Researcher: The target is a class I SAM-dependent methyltransferase from unclassified Verrucomicrobiota, possibly just one domain.

Target sequence: MRIPWISYPAIKMLEKILKPEMRVFEWGVGGSTLFFSARVRQLVSIEHDLQWAEKTRTAMELNDLAWELFVVPPGPGENRRVGDPENPEFYASASEACIGLSFHAYATVIDRFPDNFFNLILIDGRSRISCAFHGISKIKRGGYLLLDDAERPRYAWIHREMQRVGWKTFNLIGPAPCEWNFRQTGCWQRPP

Starting minibinder: MTKKDKFQLKKARILLKWFKENGMEEYIDEFFKELDEEFGFSDEVYDLILGENPSLLKKFERD

Modelled complex:
């Protein structure tokens, strides 16, 4: 499937705003990776699952795309303790399979890039609160932050932070691919 | 109709109406194709969707 698994209002918005010269960053690969590859020339993708990353790579068409793929599995947490997935400084995941694991390396890959660098960041992977914590400063003025499953209460910190910094909020609620239920894609635009 | 059919039909009607009311008809064909591939539509659900969107007939080729 060659589209991101986000709400259709968000897909429609992306089809309107994406331009070839844009720099895009994503946590989580899949349909979104194929979608971006058809629309922009510069893409950075972070994936924690080795097998899923390989599956996505074999489906990619790399014509004029400058694609960087980082496959970054979670590691041992500090003292192997359960971190608070709602605290951006713990790099935890709410997934039971990831209890006691740290997504620190996964979330901080973006730190190697300059501030004010990406036109768009999509958060659709693991440890999304920690990813947002590191990603916000990397978004260019006028650029966008998108968050899959933004209706989940555990993402309250992200909503409060985006309100605190005064970014423009878009309400992108609607159907999503392969879903019977409506979903919300969080979307915030940094002021020019 | 089975309980599965009633669920799918109820949901499909809501979703189809939503796309039409929100000016997003261009996505109906792809959306329902993906939904059918993922969950499998019964004949009743398939017939309802085709009755409101005849262009889907070529995309849902059965058999």
């Amino acid at each position: 499937m060659r589209i991101p698994w986000i709400s259709y209002p968000a897909i429609k918005m992306l089809e309107k705003i994406l331009k070839p010269e844009m720099r895009v960053f994503e946590w989580g690969v899949g349909g979104s990776t194929l979608f971006f590859s058809a629309r922009v020339r510069q893409l950075v993708s972070i994936e924690h699952d080795l097998q899923w990353a390989e599956k996505t790579r074999t489906a990619m068409e790399l014509n004029d795309l400058a694609w960087e793929l980082f496959v970054v599995p979670p590691g041992p947490g500090e003292n192997r303790r359960v971190g608070d997935p709602e605290n951006p400084e713990f790099y935890a995941s709410a997934s039971e399979a990831c209890i006691g694991l740290s997504f620190h390396a996964y979330a901080t890959v973006i730190d190697r890039f300059p501030d004010n660098f990406f036109n768009l960041i999509l958060i659709d992977g693991r440890s999304r609160i920690s990813c947002a914590f590191h990603g916000i400063s990397k978004i260019k003025r006028g650029g966008y932050l998108l968050l899959d499953d933004a209706e989940r209460p555990r993402y309250a910190w992200i909503h409060r932070e985006m309100q605190r910094v005064g970014w423009k909020t878009f309400n992108l609620i609607g159907p999503a691919p392969c879903e019977w239920n409506f979903r919300q894609t969080g979307c915030w635009q940094r002021p020019p | 109709m089975t309980k599965k059919d009633k669920f799918q039909l109820k949901k499909a009607r809501i979703l189809l109406k939503w796309f039409k009311e929100n000016g997003m008809e261009e996505y109906i064909d792809e959306f329902f194709k993906e939904l059918d591939e993922e969950f499998g539509f019964s004949d009743e659900v398939y017939d309802l969707i085709l009755g409101e969107n005849p262009s889907l007939l070529k995309k849902f080729e059965r058999d």

Modeller: Every structure and change in binding here comes from computation, not measurement.

Researcher: Take E26K with E38S, in the binder's second helix. Glu26 grazes the target's Lys12, and Glu38 rests on its Cys178.

Modeller: The mutant is predicted to bind about as tightly as the starting design, which remains the reference. Lys26 forms a salt bridge with the target's Glu15, but Ser38 hardly reaches Cys178, so gain and loss may cancel.

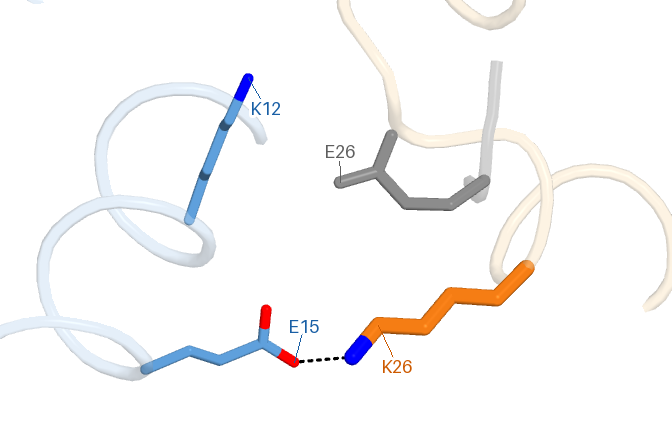
E26K beside the target's Lys12 and Glu15, with the old side chain gray, the new orange and target residues blue. Dashes in these pictures mark polar contacts in a single prediction; some don't hold up in repeat predictions, and the text doesn't count them.

Researcher: What about I14W and F19M, in the first helix? Ile14 brushes the target's Phe182, while Phe19 lies against its Tyr8 and Pro175.

Modeller: They make little difference in silico and are dropped. Trp14 packs against Phe182 and Met19 keeps both partners, suggesting position 19 needs no ring.

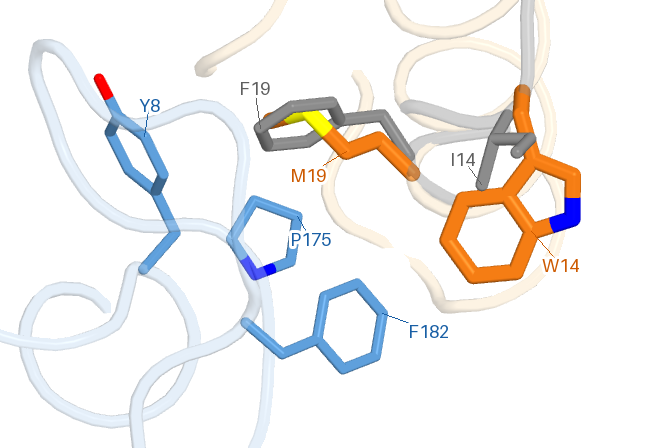
I14W and F19M with the target's Tyr8, Pro175 and Phe182.

Researcher: And Y27E with E30H, in the second helix? Tyr27 contacts the target's Tyr8 and Lys12 and hydrogen-bonds to its Glu15. Glu30 skims the target's Ile3 and Tyr8.

Modeller: Binding is about as likely, by the model, so the reference stands. His30 stays peripheral. Glu27 keeps only Tyr8 and puts negative charge near Glu15, and the contacts don't explain why that is tolerated.

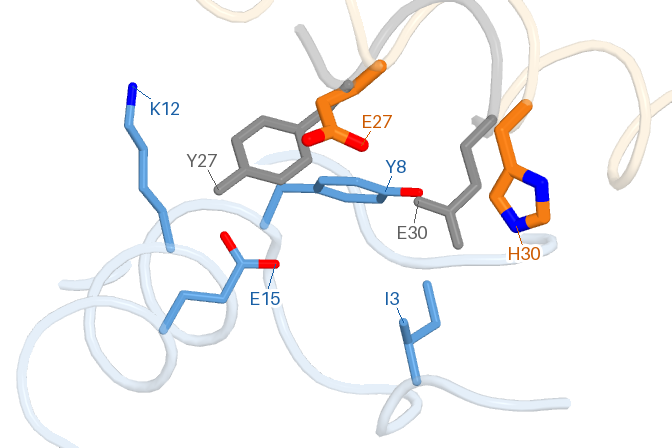
Y27E and E30H with the target's Ile3, Tyr8, Lys12 and Glu15.

Researcher: F7Y and L35F sit one in each helix. Both original residues touch the target's Trp180, and Leu35 also meets Cys178.

Modeller: This mutant underperforms in silico. Tyr7 keeps Trp180 and Phe35 adds the target's Glu179, but the binder's Phe39 shifts from Trp180 to Cys178. A rigid ring at 35 may crowd its neighbour, though either substitution could be responsible.

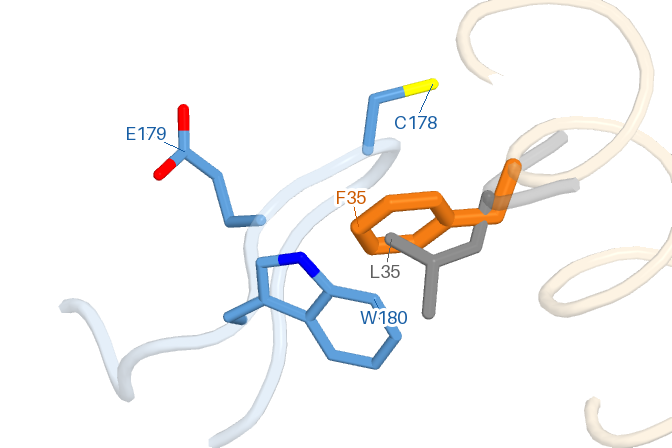
L35F with the target's Cys178, Glu179 and Trp180.

Researcher: How about K11I with F31L? Lys11, in the first helix, lies on the target's Trp180 and hydrogen-bonds to Asn181. Phe31, in the second, contacts its Tyr8 and Pro175.

Modeller: The pair is predicted to bind more weakly. Ile11 cannot make that hydrogen bond, Leu31 trades Pro175 for Pro177, and the binder's Phe7 leaves Trp180. Looser packing along this target loop is a plausible cause.

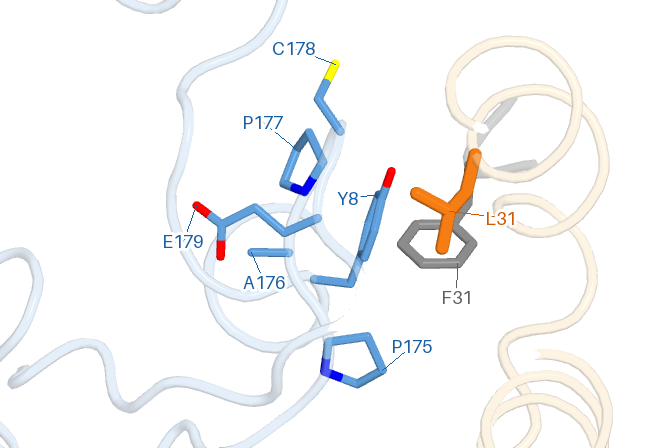
F31L with the target's Tyr8, Pro175 and Pro177.

Researcher: Consider Q8D and E30A. Gln8, in the first helix, rests on the target's Trp180, and Glu30 is marginal.

Modeller: That mutant is less likely to bind, by the model. Asp8 still touches Trp180, Ala30 has no steady contact, and the binder's Lys11 loses its bond to Asn181. A short, charged side chain may suit the tryptophan ring poorly.

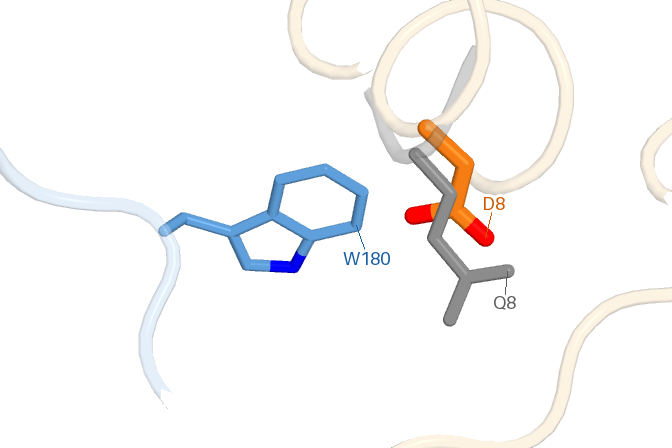
Q8D beside the target's Trp180.

Researcher: What of L35M with E38H? Both positions face the target's Cys178, with Leu35 also on Trp180.

Modeller: The mutant outperforms in silico and becomes the reference. Met35 spans the target's Cys178, Glu179 and Trp180, while His38 keeps Cys178 and the binder's Phe39 gains it. Phenylalanine at 35 reaches the same residues, so methionine's flexibility may matter, as may removing Glu38's charge.

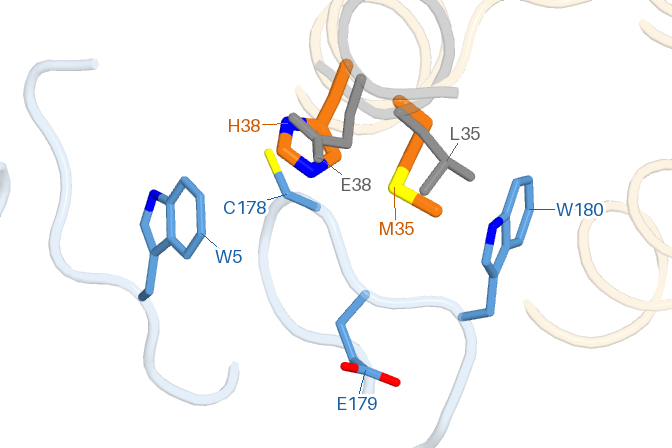
L35M and E38H with the target's Trp5, Cys178, Glu179 and Trp180.

Researcher: From there, take M24L and M35V. Met24, early in the second helix, contacts the target's Tyr8, Pro9 and Lys12. Met35 covers Cys178 through Trp180.

Modeller: It is predicted to bind far more weakly. Leu24 loses Tyr8 and Val35 retains only Trp180. Both branched replacements probably lack the reach, and valine also favors helices less.

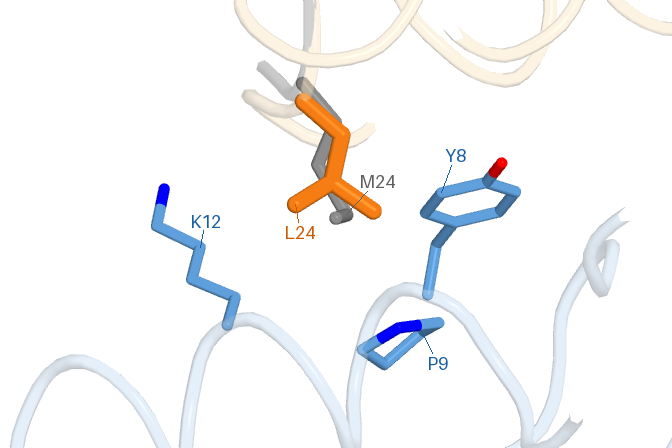
M24L with the target's Tyr8, Pro9 and Lys12.

Researcher: Suppose F31L is paired with Q8V. Here Phe31 touches the target's Tyr8, and Gln8 its Trp180.

Modeller: That underperforms the reference in silico. Val8 keeps Trp180 and Leu31 adds Pro177, but the binder's His38 and Phe39 lose Cys178. Both Leu31 mutants fare worse, hinting that the ring helps seat the helix, though neither isolates it.

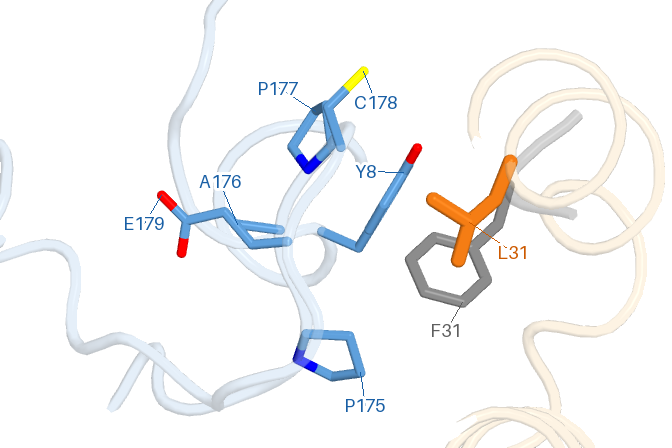
F31L near the target's Tyr8, Pro177 and Cys178.

Researcher: And Q8W with Y27L? Gln8 meets the target's Trp180, and Tyr27 its Tyr8, Lys12 and Glu15.

Modeller: Binding is much less likely, by the model. Trp8 stays on Trp180, while Leu27 holds only Tyr8. Glu27 loses the same contacts without evident cost, so the bulk of Trp8 may share the blame.

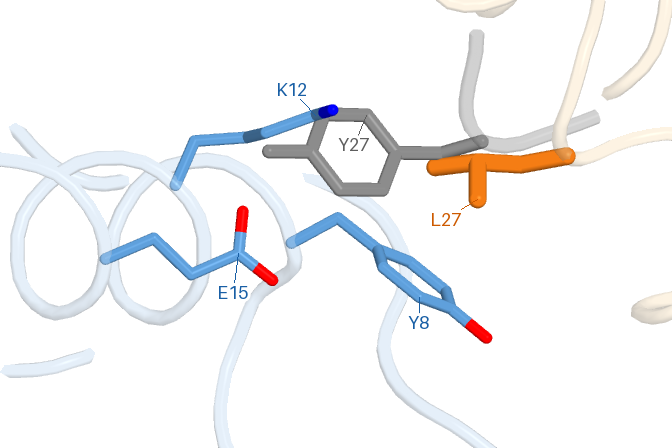
Y27L with the target's Tyr8, Lys12 and Glu15.

Researcher: What happens with L15P and E26D? Leu15, in the first helix, sits against the target's Pro175, Trp180 and Phe182. Glu26 just brushes Lys12.

Modeller: Predicted binding hardly changes, and neither is kept. Pro15 touches only Pro175 and Asp26 has no steady partner, while the binder's Ala12 picks up Trp180. Proline usually disrupts helices, and the contacts don't account for this tolerance.

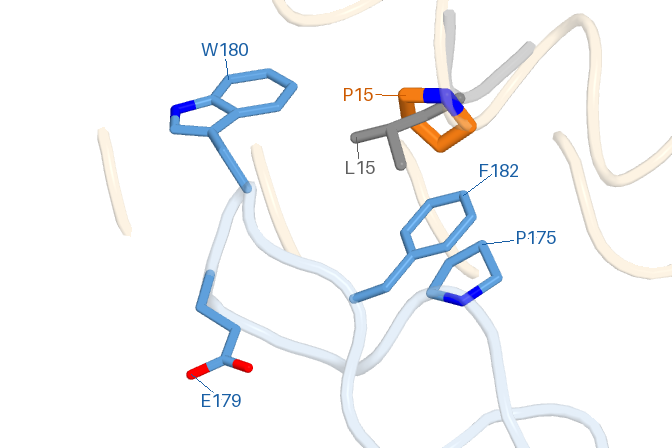
L15P with the target's Pro175, Trp180 and Phe182.

Researcher: Take F19L and E34S. Phe19 contacts the target's Tyr8 and Pro175, and Glu34, in the second helix, its Met1.

Modeller: This mutant is predicted to bind more tightly and is the new reference. Leu19 keeps both partners. Ser34 retains Met1, adds Pro177 and hydrogen-bonds to the backbone of Cys178. Elsewhere, the binder's Glu26 forms a salt bridge with Lys12 and its Tyr27 reaches Ile11. Smaller side chains may let the helices settle closer, but the credit can't be divided.

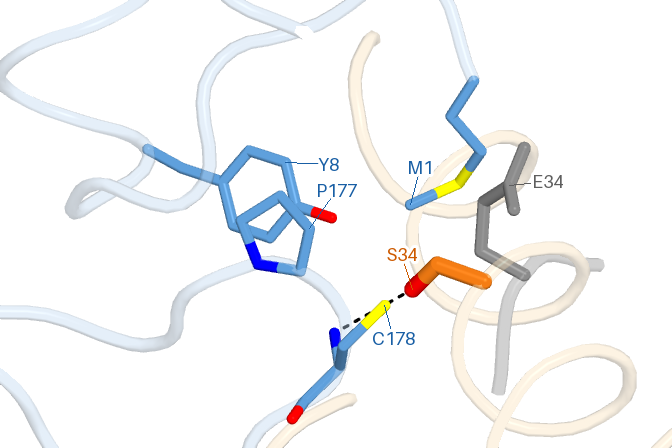
E34S with the target's Met1, Pro177 and Cys178.

Researcher: How do E30D and E37Q fare, both in the second helix? Glu30 now packs against the target's Ile3 and Tyr8, hydrogen-bonding to the latter. Glu37 grazes Met1.

Modeller: They are roughly level in silico, so the reference holds. Asp30 preserves those interactions and Gln37 has no lasting contact. Either acid apparently serves at 30.

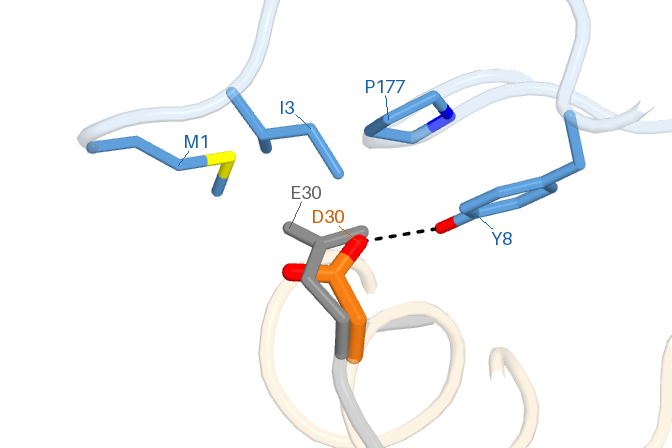
E30D with the target's Ile3 and Tyr8.

Researcher: What about E26Q with Y27W? Glu26 pairs with the target's Lys12. Tyr27 contacts its Tyr8, Ile11, Lys12 and Glu15, hydrogen-bonding to Glu15 and the Lys12 backbone.

Modeller: The model makes this one less likely to bind. Neutral Gln26 forfeits the salt bridge, and Trp27 gains Ile3 but loses Lys12 and both hydrogen bonds. Earlier references tolerate losing such contacts, so their combined loss here is only a tentative explanation.

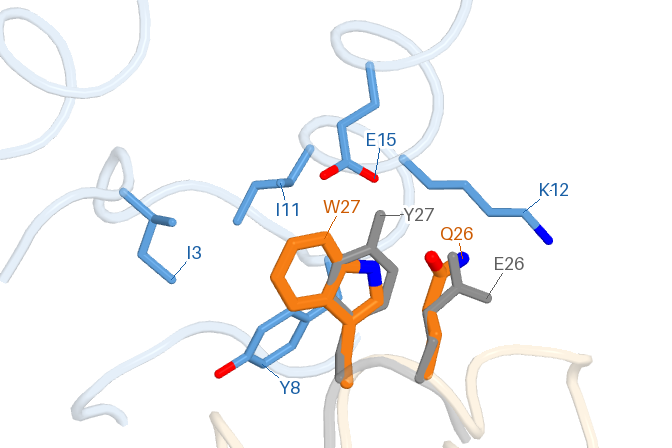
E26Q and Y27W with the target's Ile3, Tyr8, Ile11, Lys12 and Glu15.

Researcher: And W18I with G23Q? Trp18, in the first helix, covers the target's Pro9, Gly174, Pro175 and Phe182. Gly23, in the connecting loop, bonds to Lys12 through its backbone.

Modeller: The mutant underperforms in silico. Gln23 keeps that bond, but Ile18 loses Pro9 and Gly174, and the binder's Met24 leaves Lys12. Isoleucine is probably too small for this patch, and the turn may prefer glycine.

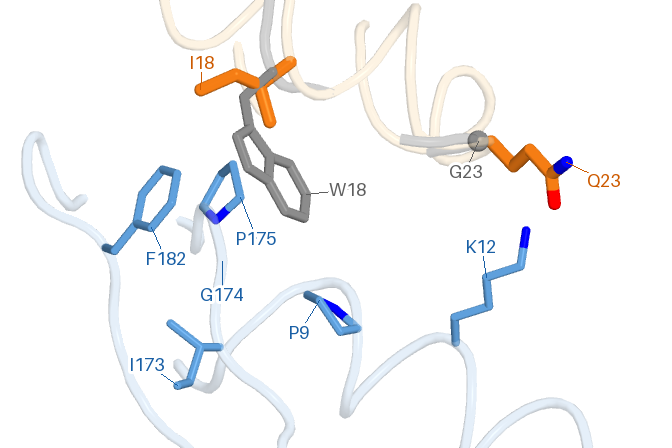
W18I and G23Q with the target's Pro9, Lys12, Gly174, Pro175 and Phe182.

Researcher: Consider L15Q and E37R. Leu15 contacts the target's Pro175, Trp180 and Phe182, and Glu37 scarcely reaches Met1.

Modeller: It is predicted to bind more weakly. Arg37 remains marginal, while Gln15 keeps all three partners and hydrogen-bonds to the Trp180 backbone. Burying an amide among these rings may cost more than the bond repays.

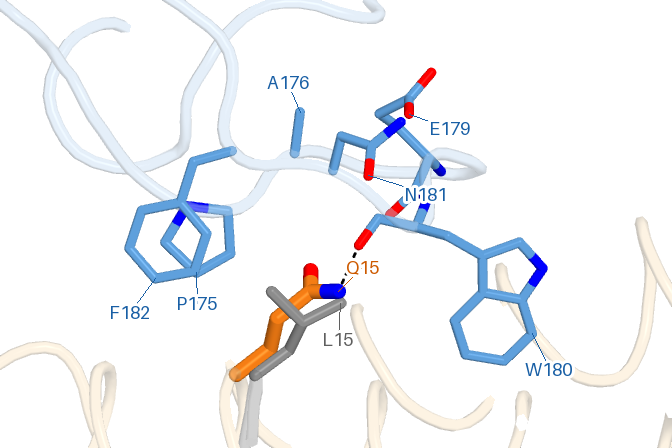
L15Q with the target's Pro175, Trp180 and Phe182.

Researcher: And L15S with E30D? Leu15 has those same partners, and Glu30 has the target's Ile3 and Tyr8.

Modeller: This is about as likely to bind as the reference, by the model, and isn't kept. Asp30 maintains its contacts, and Ser15 touches only Pro175. Like proline, serine may be too short to bury a polar group as glutamine does.

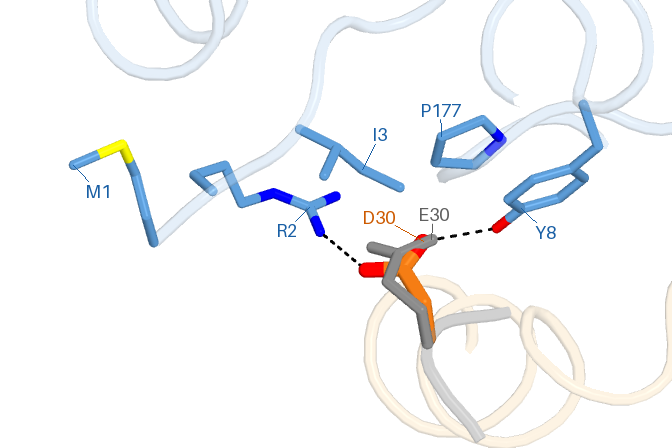
E30D with the target's Met1, Ile3 and Tyr8.

Researcher: Which design is best overall?

Modeller: The one carrying F19L, E34S, L35M and E38H. It outperforms the start in silico, with a confidently predicted interface.

Its sequence: MTKKDKFQLKKARILLKWLKENGMEEYIDEFFKSMDEHFGFSDEVYDLILGENPSLLKKFERD

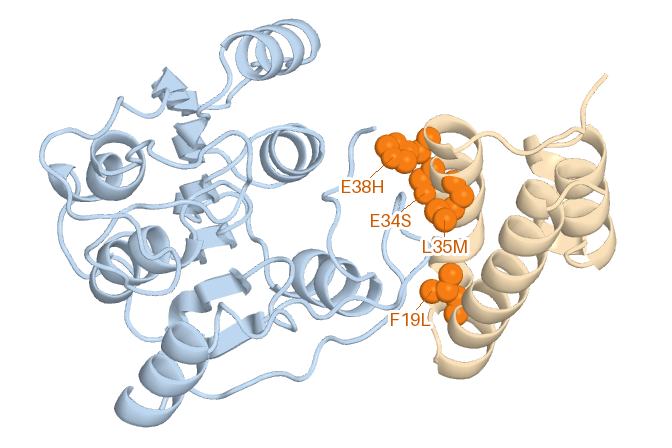
The final complex, with the target pale blue, the binder pale orange and side chains that differ from the start as orange spheres.

Researcher: What does this target want from a binder?

Modeller: The predictions favor largely nonpolar cover for its loop from Gly174 to Phe182, especially Trp180. On the binder, that means aromatics at 7, 18, 39 and 41, Gln8 and Lys11 alongside, flexible methionine at 35 with histidine at 38, and a small hydrogen-bonding residue at 34.

Against the target's helix from Tyr8 to Glu15, they favor Leu19, Met24 and Phe31 for packing, with Gly23, Glu26, Tyr27 and an acid at 30 supplying polar contacts.

They lean against shortening 18, 24 or 35, leucine at 31, glutamine at 15, and aspartate, valine or tryptophan at 8. Because the substitutions come in pairs, each single-position preference remains an inference.